# Designing a minibinder against a Streptomyces SMI1/KNR4 family protein

The target is an SMI1/KNR4 family protein from Streptomyces.

Target sequence: MSEPTVPDPAWWQADPDRWELLAFDGRYDAEGLPYDAGWKDREEVLDLLLADPGPCSADFARFLLRQEILGHGHAWGYSDRIGMAALLVAEQRRIEDVWLLWDAKSRSFDTFCGLPDAFLVVNGVERTLEYIRGSDDSGRDWCLEFLDGMASVTDEAVAEKLVRIREYYGELRELRSDEPA

Starting binder sequence: MAEDARELEELLKKYVGEKLSDREYTKEFVLNQIEQDVERLIAVPTKANLRIFVGKQRRIGEFIFDNSPGMTEEERQEVRNAIERFRKKFLG

Backbone model:
Amino acid sequence: MSEPTVPDPAWWQADPDRWELLAFDGRYDAEGLPYDAGWKDREEVLDLLLADPGPCSADFARFLLRQEILGHGHAWGYSDRIGMAALLVAEQRRIEDVWLLWDAKSRSFDTFCGLPDAFLVVNGVERTLEYIRGSDDSGRDWCLEFLDGMASVTDEAVAEKLVRIREYYGELRELRSDEPA
Amino acid sequence: MAEDARELEELLKKYVGEKLSDREYTKEFVLNQIEQDVERLIAVPTKANLRIFVGKQRRIGEFIFDNSPGMTEEERQEVRNAIERFRKKFLG
């Protein structure tokens, strides 16, 4: 187990003024690629949060996800960091977070393909579809178009997929701990 | 290079428009992504961005293929060939 180079999650969650140290700063490097000075620290914080079975602040989880959304709007790829943050948000089980999770899913072509669709329906497949149908959010129609194929997916299947996704992120964390640089 | 990138853009947009017709919101999203990729490449035409651009167009092509059951193998190969011609011309 490698030593963390960032403060423990409790330190971050105690004072939201500290969160700006983890923010995506929106700059471009000399080659015109998105520059995100905080991505490595955010990844380590996400690793610590996912390793810790204790409660995670909903506001902190949402903050971390918003930073990954911003970064992926500028990036030419998919990083598992956005999935890790989305899992923390999804685990809060607040149905209104479907719109933040949809923002993550639909932010770029790469997140559209890479972010697990199970995160959108953690509060129950039918319950979520009913919630979205009753909403006037600007993403409503596209989100319903996307979720058309999930009407027959059971809540048990969704729960099983979330377990496997969390295990996958744990495996990635182990791989990072085994690499010297 | 800009003219070549816009030519590839028009080919991909053609297949998005013709073959994803039952997926209107997804179609609009993919069309915007294609346009954004070309605009970004033209604005900052570094070799690094060119490599990323080609990879992105390959992934967009495969997404179109996977979501367009009416697309023939000949049409799929036309897209693959267009992307490969672009890659060979500017990346060797």
């Amino acid at each position: 187990m490698s030593e963390p180079t960032v403060p423990d999650p409790a330190w971050w969650q105690a004072d939201p003024d500290r969160w700006e140290l983890l923010a995506f700063d929106g700059r471009y490097d000399a080659e015109g690629l998105p520059y995100d000075a905080g991505w490595k620290d955010r990844e380590e914080v996400l690793d610590l949060l996912l390793a810790d079975p204790g409660p995670c602040s909903a506001d902190f989880a949402r903050f971390l996800l918003r930073q990954e959304i911003l970064g992926h709007g500028h990036a030419w790829g998919y990083s598992d960091r956005i999935g890790m943050a989305a899992l923390l948000v999804a685990e809060q089980r607040r149905i209104e977070d479907v719109w933040l999770l949809w923002d993550a899913k639909s932010r770029s072509f790469d997140t559209f393909c890479g972010l697990p669709d199970a995160f959108l329906v953690v509060n129950g497949v039918e319950r979520t579809l009913e919630y979205i149908r009753g909403s006037d959010d600007s993403g409503r129609d596209w989100c319903l178009e996307f979720l058309d194929g999930m009407a027959s997916v059971t809540d048990e299947a969704v729960a099983e997929k979330l377990v496997r996704i969390r295990e996958y992120y744990g495996e990635l964390r182990e791989l990072r701990s085994d690499e010297p640089a | 290079m800009a003219e070549d990138a816009r030519e590839l853009e028009e080919l991909l947009k053609k297949y998005v428009g013709e073959k994803l017709s039952d997926r209107e919101y997804t179609k609009e999203f993919v069309l915007n992504q294609i346009e954004q990729d070309v605009e970004r490449l033209i604005a900052v035409p570094t070799k690094a961005n060119l490599r990323i651009f080609v990879g992105k167009q390959r992934r967009i092509g495969e997404f179109i293929f996977d979501n367009s059951p009416g697309m023939t193998e000949e049409e799929r190969q036309e897209v693959r060939n267009a992307i490969e011609r672009f890659r060979k011309k500017f990346l060797g």

Every structure described here, and every gain, loss or lack of change, is a computed estimate rather than a measurement.

## The surface around target W76

The first mutant carries K56→R in helix 3 of the binder, and it is favored by the calculation. The lysine lies against target W76. Arginine keeps that contact and adds a salt bridge to target D110, while binder R40 gains a hydrogen bond to the backbone of target G73. The broad, flat guanidinium group probably suits a site where an aromatic ring sits near a carboxylate. This mutant becomes the current lead.

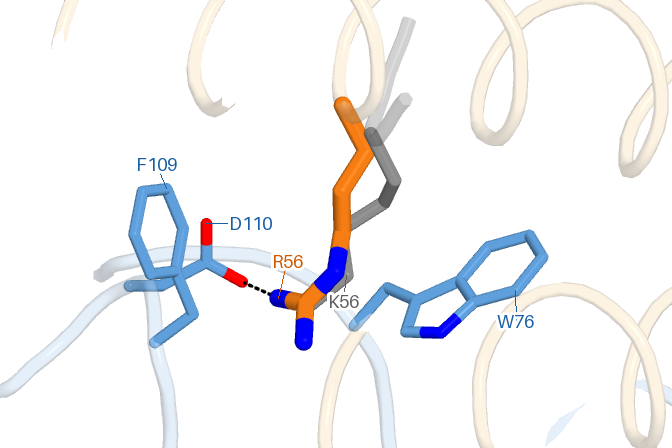
Binder K56→R with target W76, F109 and D110, showing the old side chain in gray, the new one in orange and the target's residues in blue. The close-ups each come from a single predicted structure, whose polar contacts are dashed; the discussion ignores those that don't recur across predictions.

Combining D37→S in helix 2 with I52→V in helix 3 is expected to give a weaker binder. Both smaller side chains still touch target W76, but serine lacks the hydrogen bond that aspartate makes to it in the current lead. That loss may be the cost, although the two mutations are not tested separately. Neither is kept.

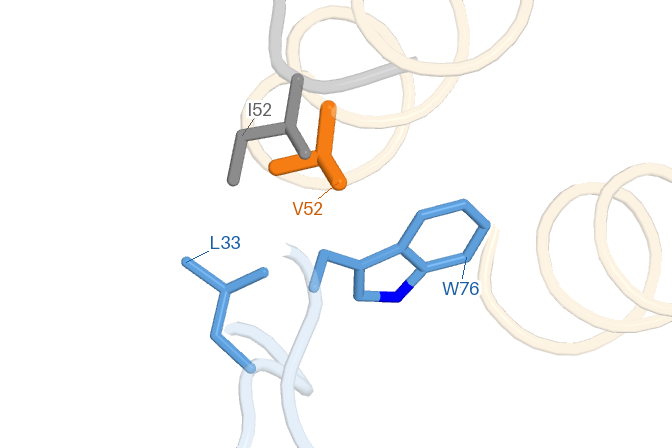
Binder I52→V with target L33 and W76.

## The aromatic patch at target F109 and F112

The calculation strongly disfavors V30→I in helix 2 paired with F63→L in helix 3. Position 30 has no steady target contact in either form. Binder F63 rests against target F109, F112 and C113, whereas leucine no longer reaches C113. Binder Q33 also loses its hydrogen bond to the backbone of target F109. The smaller leucine plausibly covers this nonpolar patch less well, though a contribution from position 30 cannot be excluded. The current lead stands.

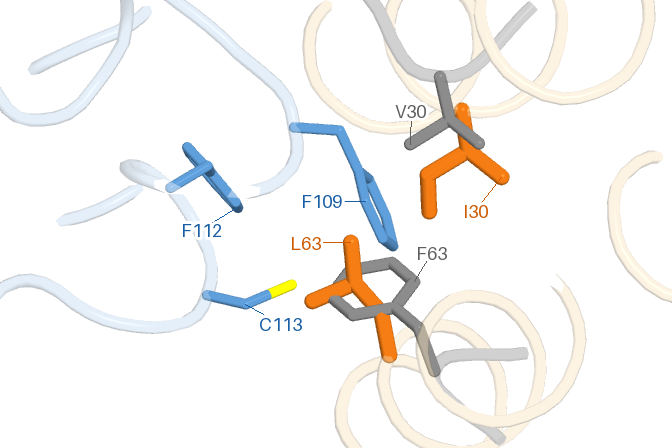
Binder F63→L and V30→I with target F109, F112 and C113.

With F29→L in helix 2 and F63→M in helix 3, the design is expected to be a much weaker binder. Leucine retains the contacts of binder F29 with target S108, F109, F112 and W142, but methionine at 63 only grazes target F109. Binder E24 and Y25 lose their backbone hydrogen bonds to target E145, and Y25 loses its bond to target D141. Removing both rings appears to loosen the neighboring polar contacts as well, and the pair is discarded.

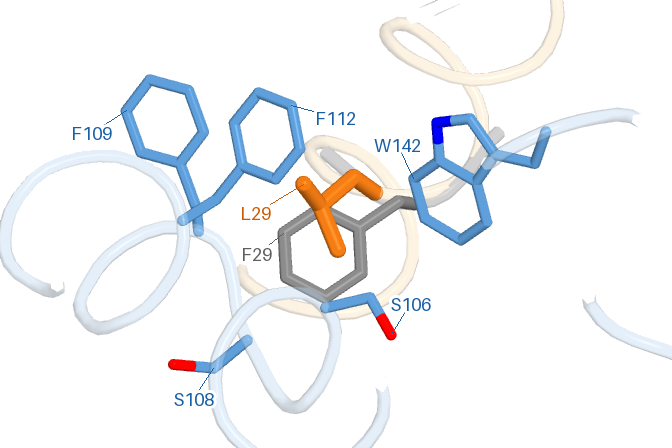
Binder F29→L with target S108, F109, F112 and W142.

The single mutation I60→F, in helix 3, is about neutral in the calculation. Either side chain meets target F109, and the ring finds no additional partner. New contacts appear elsewhere, between binder R23 and target E145 and between binder R40 and target H74, without a net benefit. The position seems to accept either hydrophobic shape, and isoleucine stays.

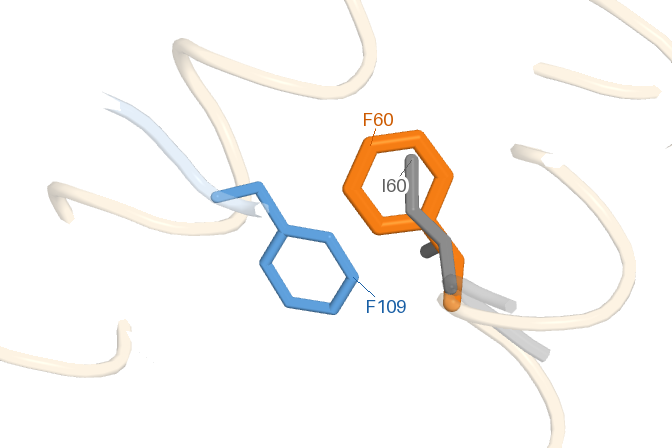
Binder I60→F with target F109.

## Along binder helix 2

A mutant bearing V30→T and R40→F, both in helix 2, is strongly disfavored. Threonine makes only glancing contact with target F109. Phenylalanine at 40 still lies against target W76, but it cannot donate the hydrogen bond that arginine gives to the backbone of target G73. Binder F53 also loses touch with target W76. A ring may be a poor substitute for a polar side chain here, although the threonine could share responsibility. Both are dropped.

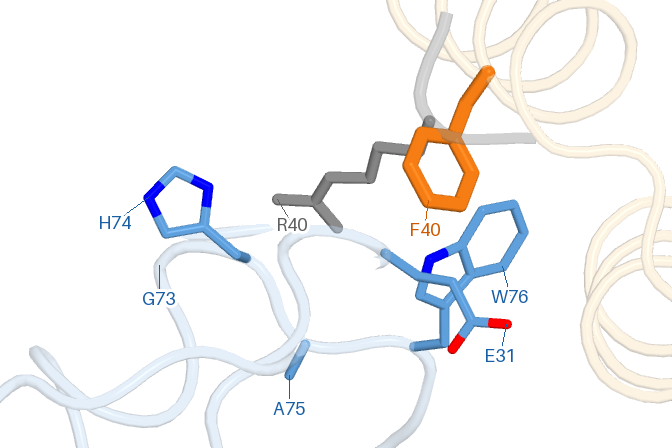
Binder R40→F with target G73, H74, A75 and W76.

At the start of helix 2, E24→Q together with Y25→M is expected to weaken binding. Both positions keep their hydrogen bonds to target E145, which are made through the binder's backbone. Methionine also preserves the tyrosine's packing against target D141, W142 and E145, but the hydrogen bond to target D141 disappears. The missing tyrosine ring and hydroxyl are a possible cause, though the pairing leaves this open. The current lead is retained.

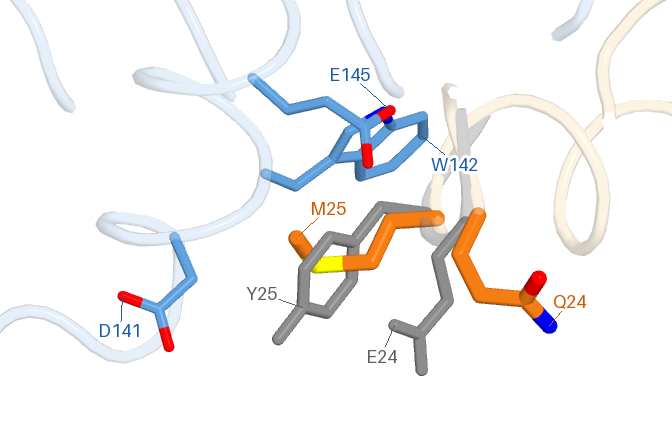
Binder Y25→M and E24→Q with target D141, W142 and E145.

## The aromatic patch and its polar rim

When the loop mutation R23→Y accompanies F63→L, the calculation disfavors the result by a wide margin. Tyrosine settles against target E145, which the arginine only brushes. Leucine again falls short of target C113, and binder Q33 again loses its hydrogen bond to target F109. The same losses in two mutants sharing F63→L point toward that mutation, although it is never made alone. Neither change is adopted.

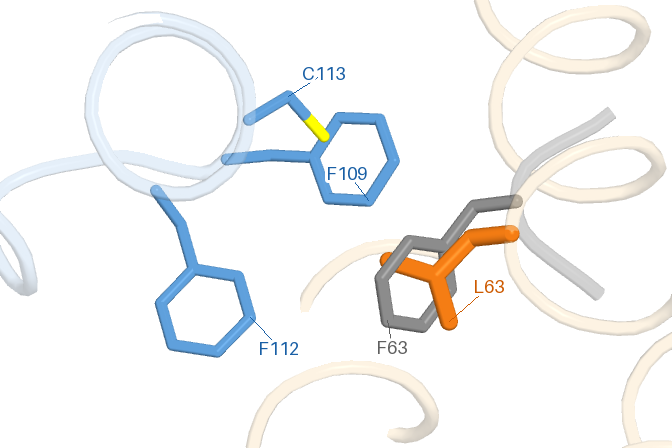
Binder F63→L with target F109, F112 and C113.

On its own, F29→Y is expected to make a much weaker binder. The tyrosine forms hydrogen bonds to the backbone of target S106, S108 and F109. However, binder positions 29 and 33 both lose their packing against target S108, and binder Q33 gives up its bond to target F109. A buried hydroxyl needs room and must shed its water, costs that may outweigh the new bonds. Added hydrogen bonds do not guarantee a better design, and F29 remains.

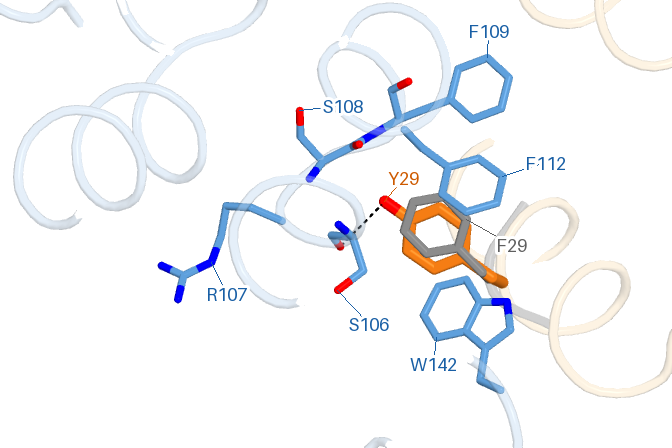
Binder F29→Y with target S106, S108, F109, F112 and W142.

Near the start of helix 2, T26→A is heavily disfavored by the calculation. The threonine side chain hydrogen-bonds to target W142 and E145 and touches target F112. Alanine keeps the backbone bond to target E145 and rests against target W142, but it has no hydroxyl to offer. Binder F63 also loses contact with target C113. Threonine probably fits because it supplies both polar and nonpolar groups in a small space, and it is kept.

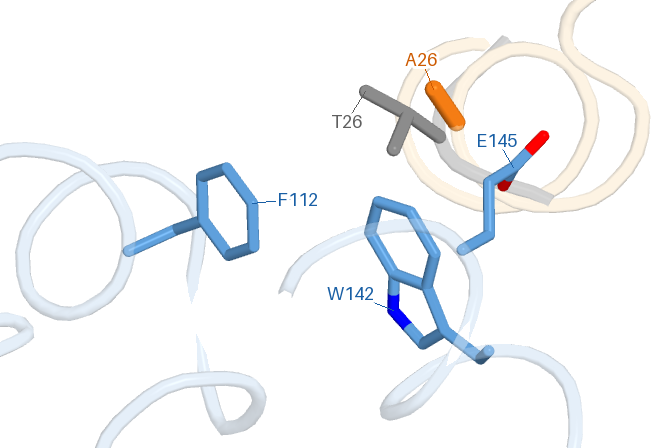
Binder T26→A with target F112, W142 and E145.

Pairing F29→L with R40→K in helix 2 gives a much weaker predicted binder. Leucine touches the same target residues as phenylalanine. Lysine stays against target W76, with its hydrogen bond going to the backbone of target A75 instead of G73. Meanwhile, binder E24 and T26 lose backbone bonds to target E145, and binder Y25 loses its bond to target D141. Both mutants containing F29→L disturb this region, which suggests that the ring helps to seat the helix. The current lead is unchanged.

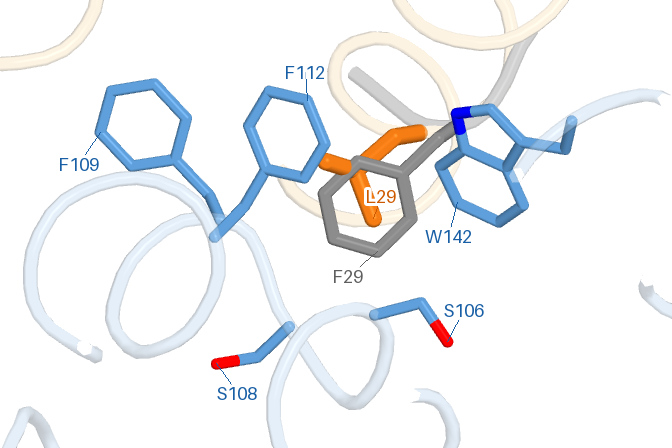
Binder F29→L beside target S106, S108, F109, F112 and W142.

## The binder's loops and adjoining helices

In the loop after helix 3, S68→N leaves predicted binding essentially unchanged. Neither residue makes steady contact with the target, so a neutral result is reasonable. Binder R40 loses its hydrogen bond to target G73 at no apparent cost, suggesting that this particular bond is dispensable. Serine is retained.

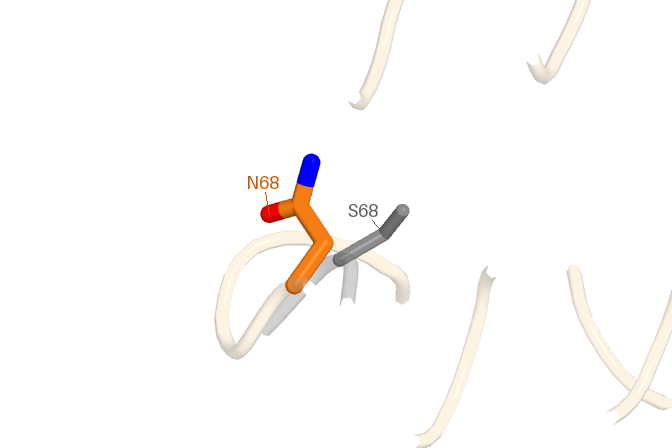
Binder S68→N, with no target residue near enough to be drawn.

The combination of E24→K in helix 2 and I52→G in helix 3 is expected to be a stronger binder. Lysine keeps the backbone hydrogen bond to target E145, while glycine gives up most of the contact with target W76. Binder R23 now lies against target E145 and forms a salt bridge with target D148, and binder R40 shifts its hydrogen bond to the backbone of target H74.

Replacing a negative charge with a positive one near target D141, E145 and D148 plausibly improves the electrostatic match. The glycine may help or may simply be tolerated, since neither mutation is isolated. Both are carried forward in the new current lead.

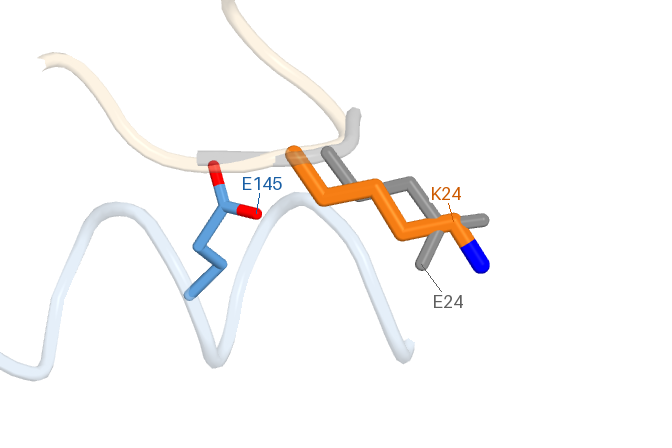
Binder E24→K with target E145.

Adding K24→R and F29→Y to this lead is strongly disfavored by the calculation. No reliable bound arrangement emerges, so contacts cannot explain the result. The exchange at 24 preserves charge, whereas F29→Y has already been costly alone, making the tyrosine the likelier cause. Both are set aside.

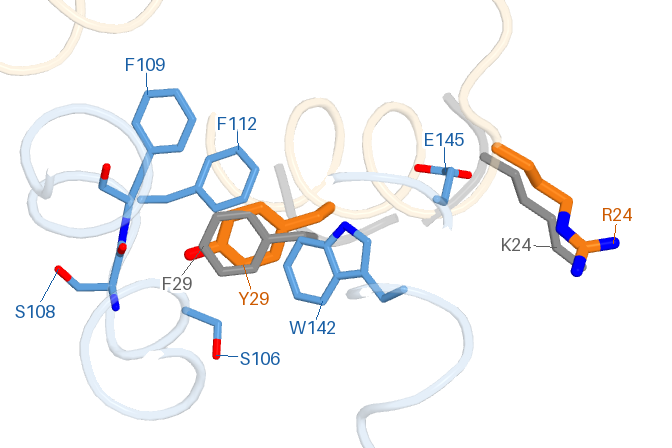
Binder F29→Y and K24→R with target S108, F109, F112, W142 and E145.

With R23→K in the loop and F63→V in helix 3, the mutant is expected to bind far more weakly. Its placement on the target is too uncertain for new contacts to be assigned. In the current lead, binder R23 pairs with target D148 and binder F63 covers target F109 and C113. The shorter replacements may fail to maintain these contacts, and neither is kept.

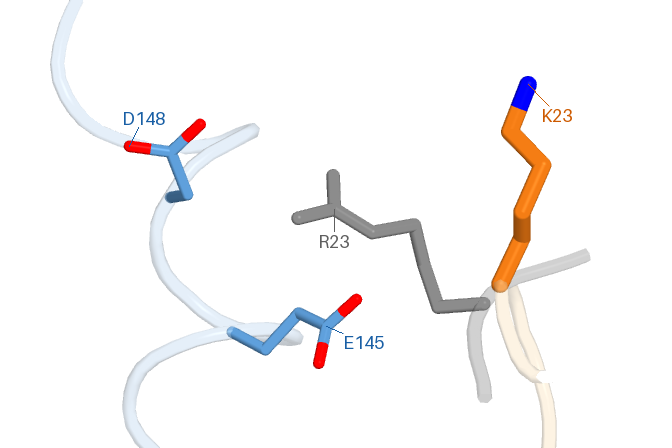
Binder R23→K with target E145 and D148.

## The interface as a whole

The best design carries K56→R, E24→K and I52→G. It is expected to be a much stronger binder than the starting design, and its interface is predicted with confidence.

Final binder sequence: MAEDARELEELLKKYVGEKLSDRKYTKEFVLNQIEQDVERLIAVPTKANLRGFVGRQRRIGEFIFDNSPGMTEEERQEVRNAIERFRKKFLG

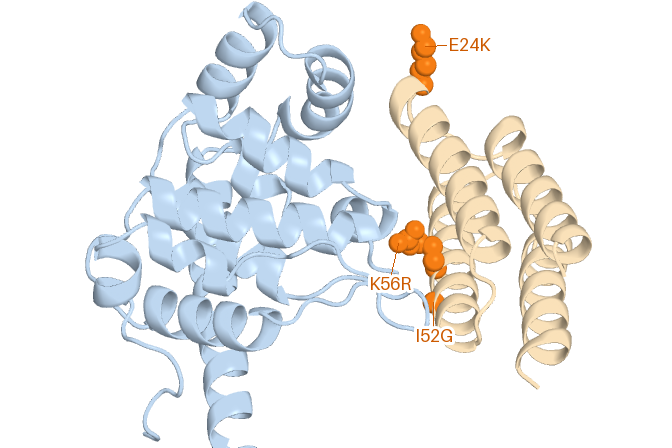
The whole final complex, with the target in pale blue, the binder in pale orange and the side chains that differ from the start as orange spheres.

Against the nonpolar patch formed by target F109, F112, C113 and W142, the predictions favor phenylalanine at binder positions 29 and 63. Tyrosine at 29 is strongly disfavored, as is every mutant with a nonaromatic residue at either position, although those all carry a second mutation. Binder position 60 accepts isoleucine or phenylalanine.

Around target W76 and D110, the predictions favor arginine over lysine at binder position 56, where it joins binder R59 in pairing with the aspartate. Paired mutations give more tentative support to keeping the polar binder residues D37 and R40, while a large side chain at 52 appears unnecessary.

Along the acidic stretch of target D141, E145 and D148, the predictions favor threonine at binder position 26 and, less certainly, tyrosine at 25 with positive charges at 23 and 24. Overall, they favor placing basic side chains near the target's carboxylates, and they disfavor trimming the binder's central rings, adding a hydroxyl at 29 or removing the one at 26.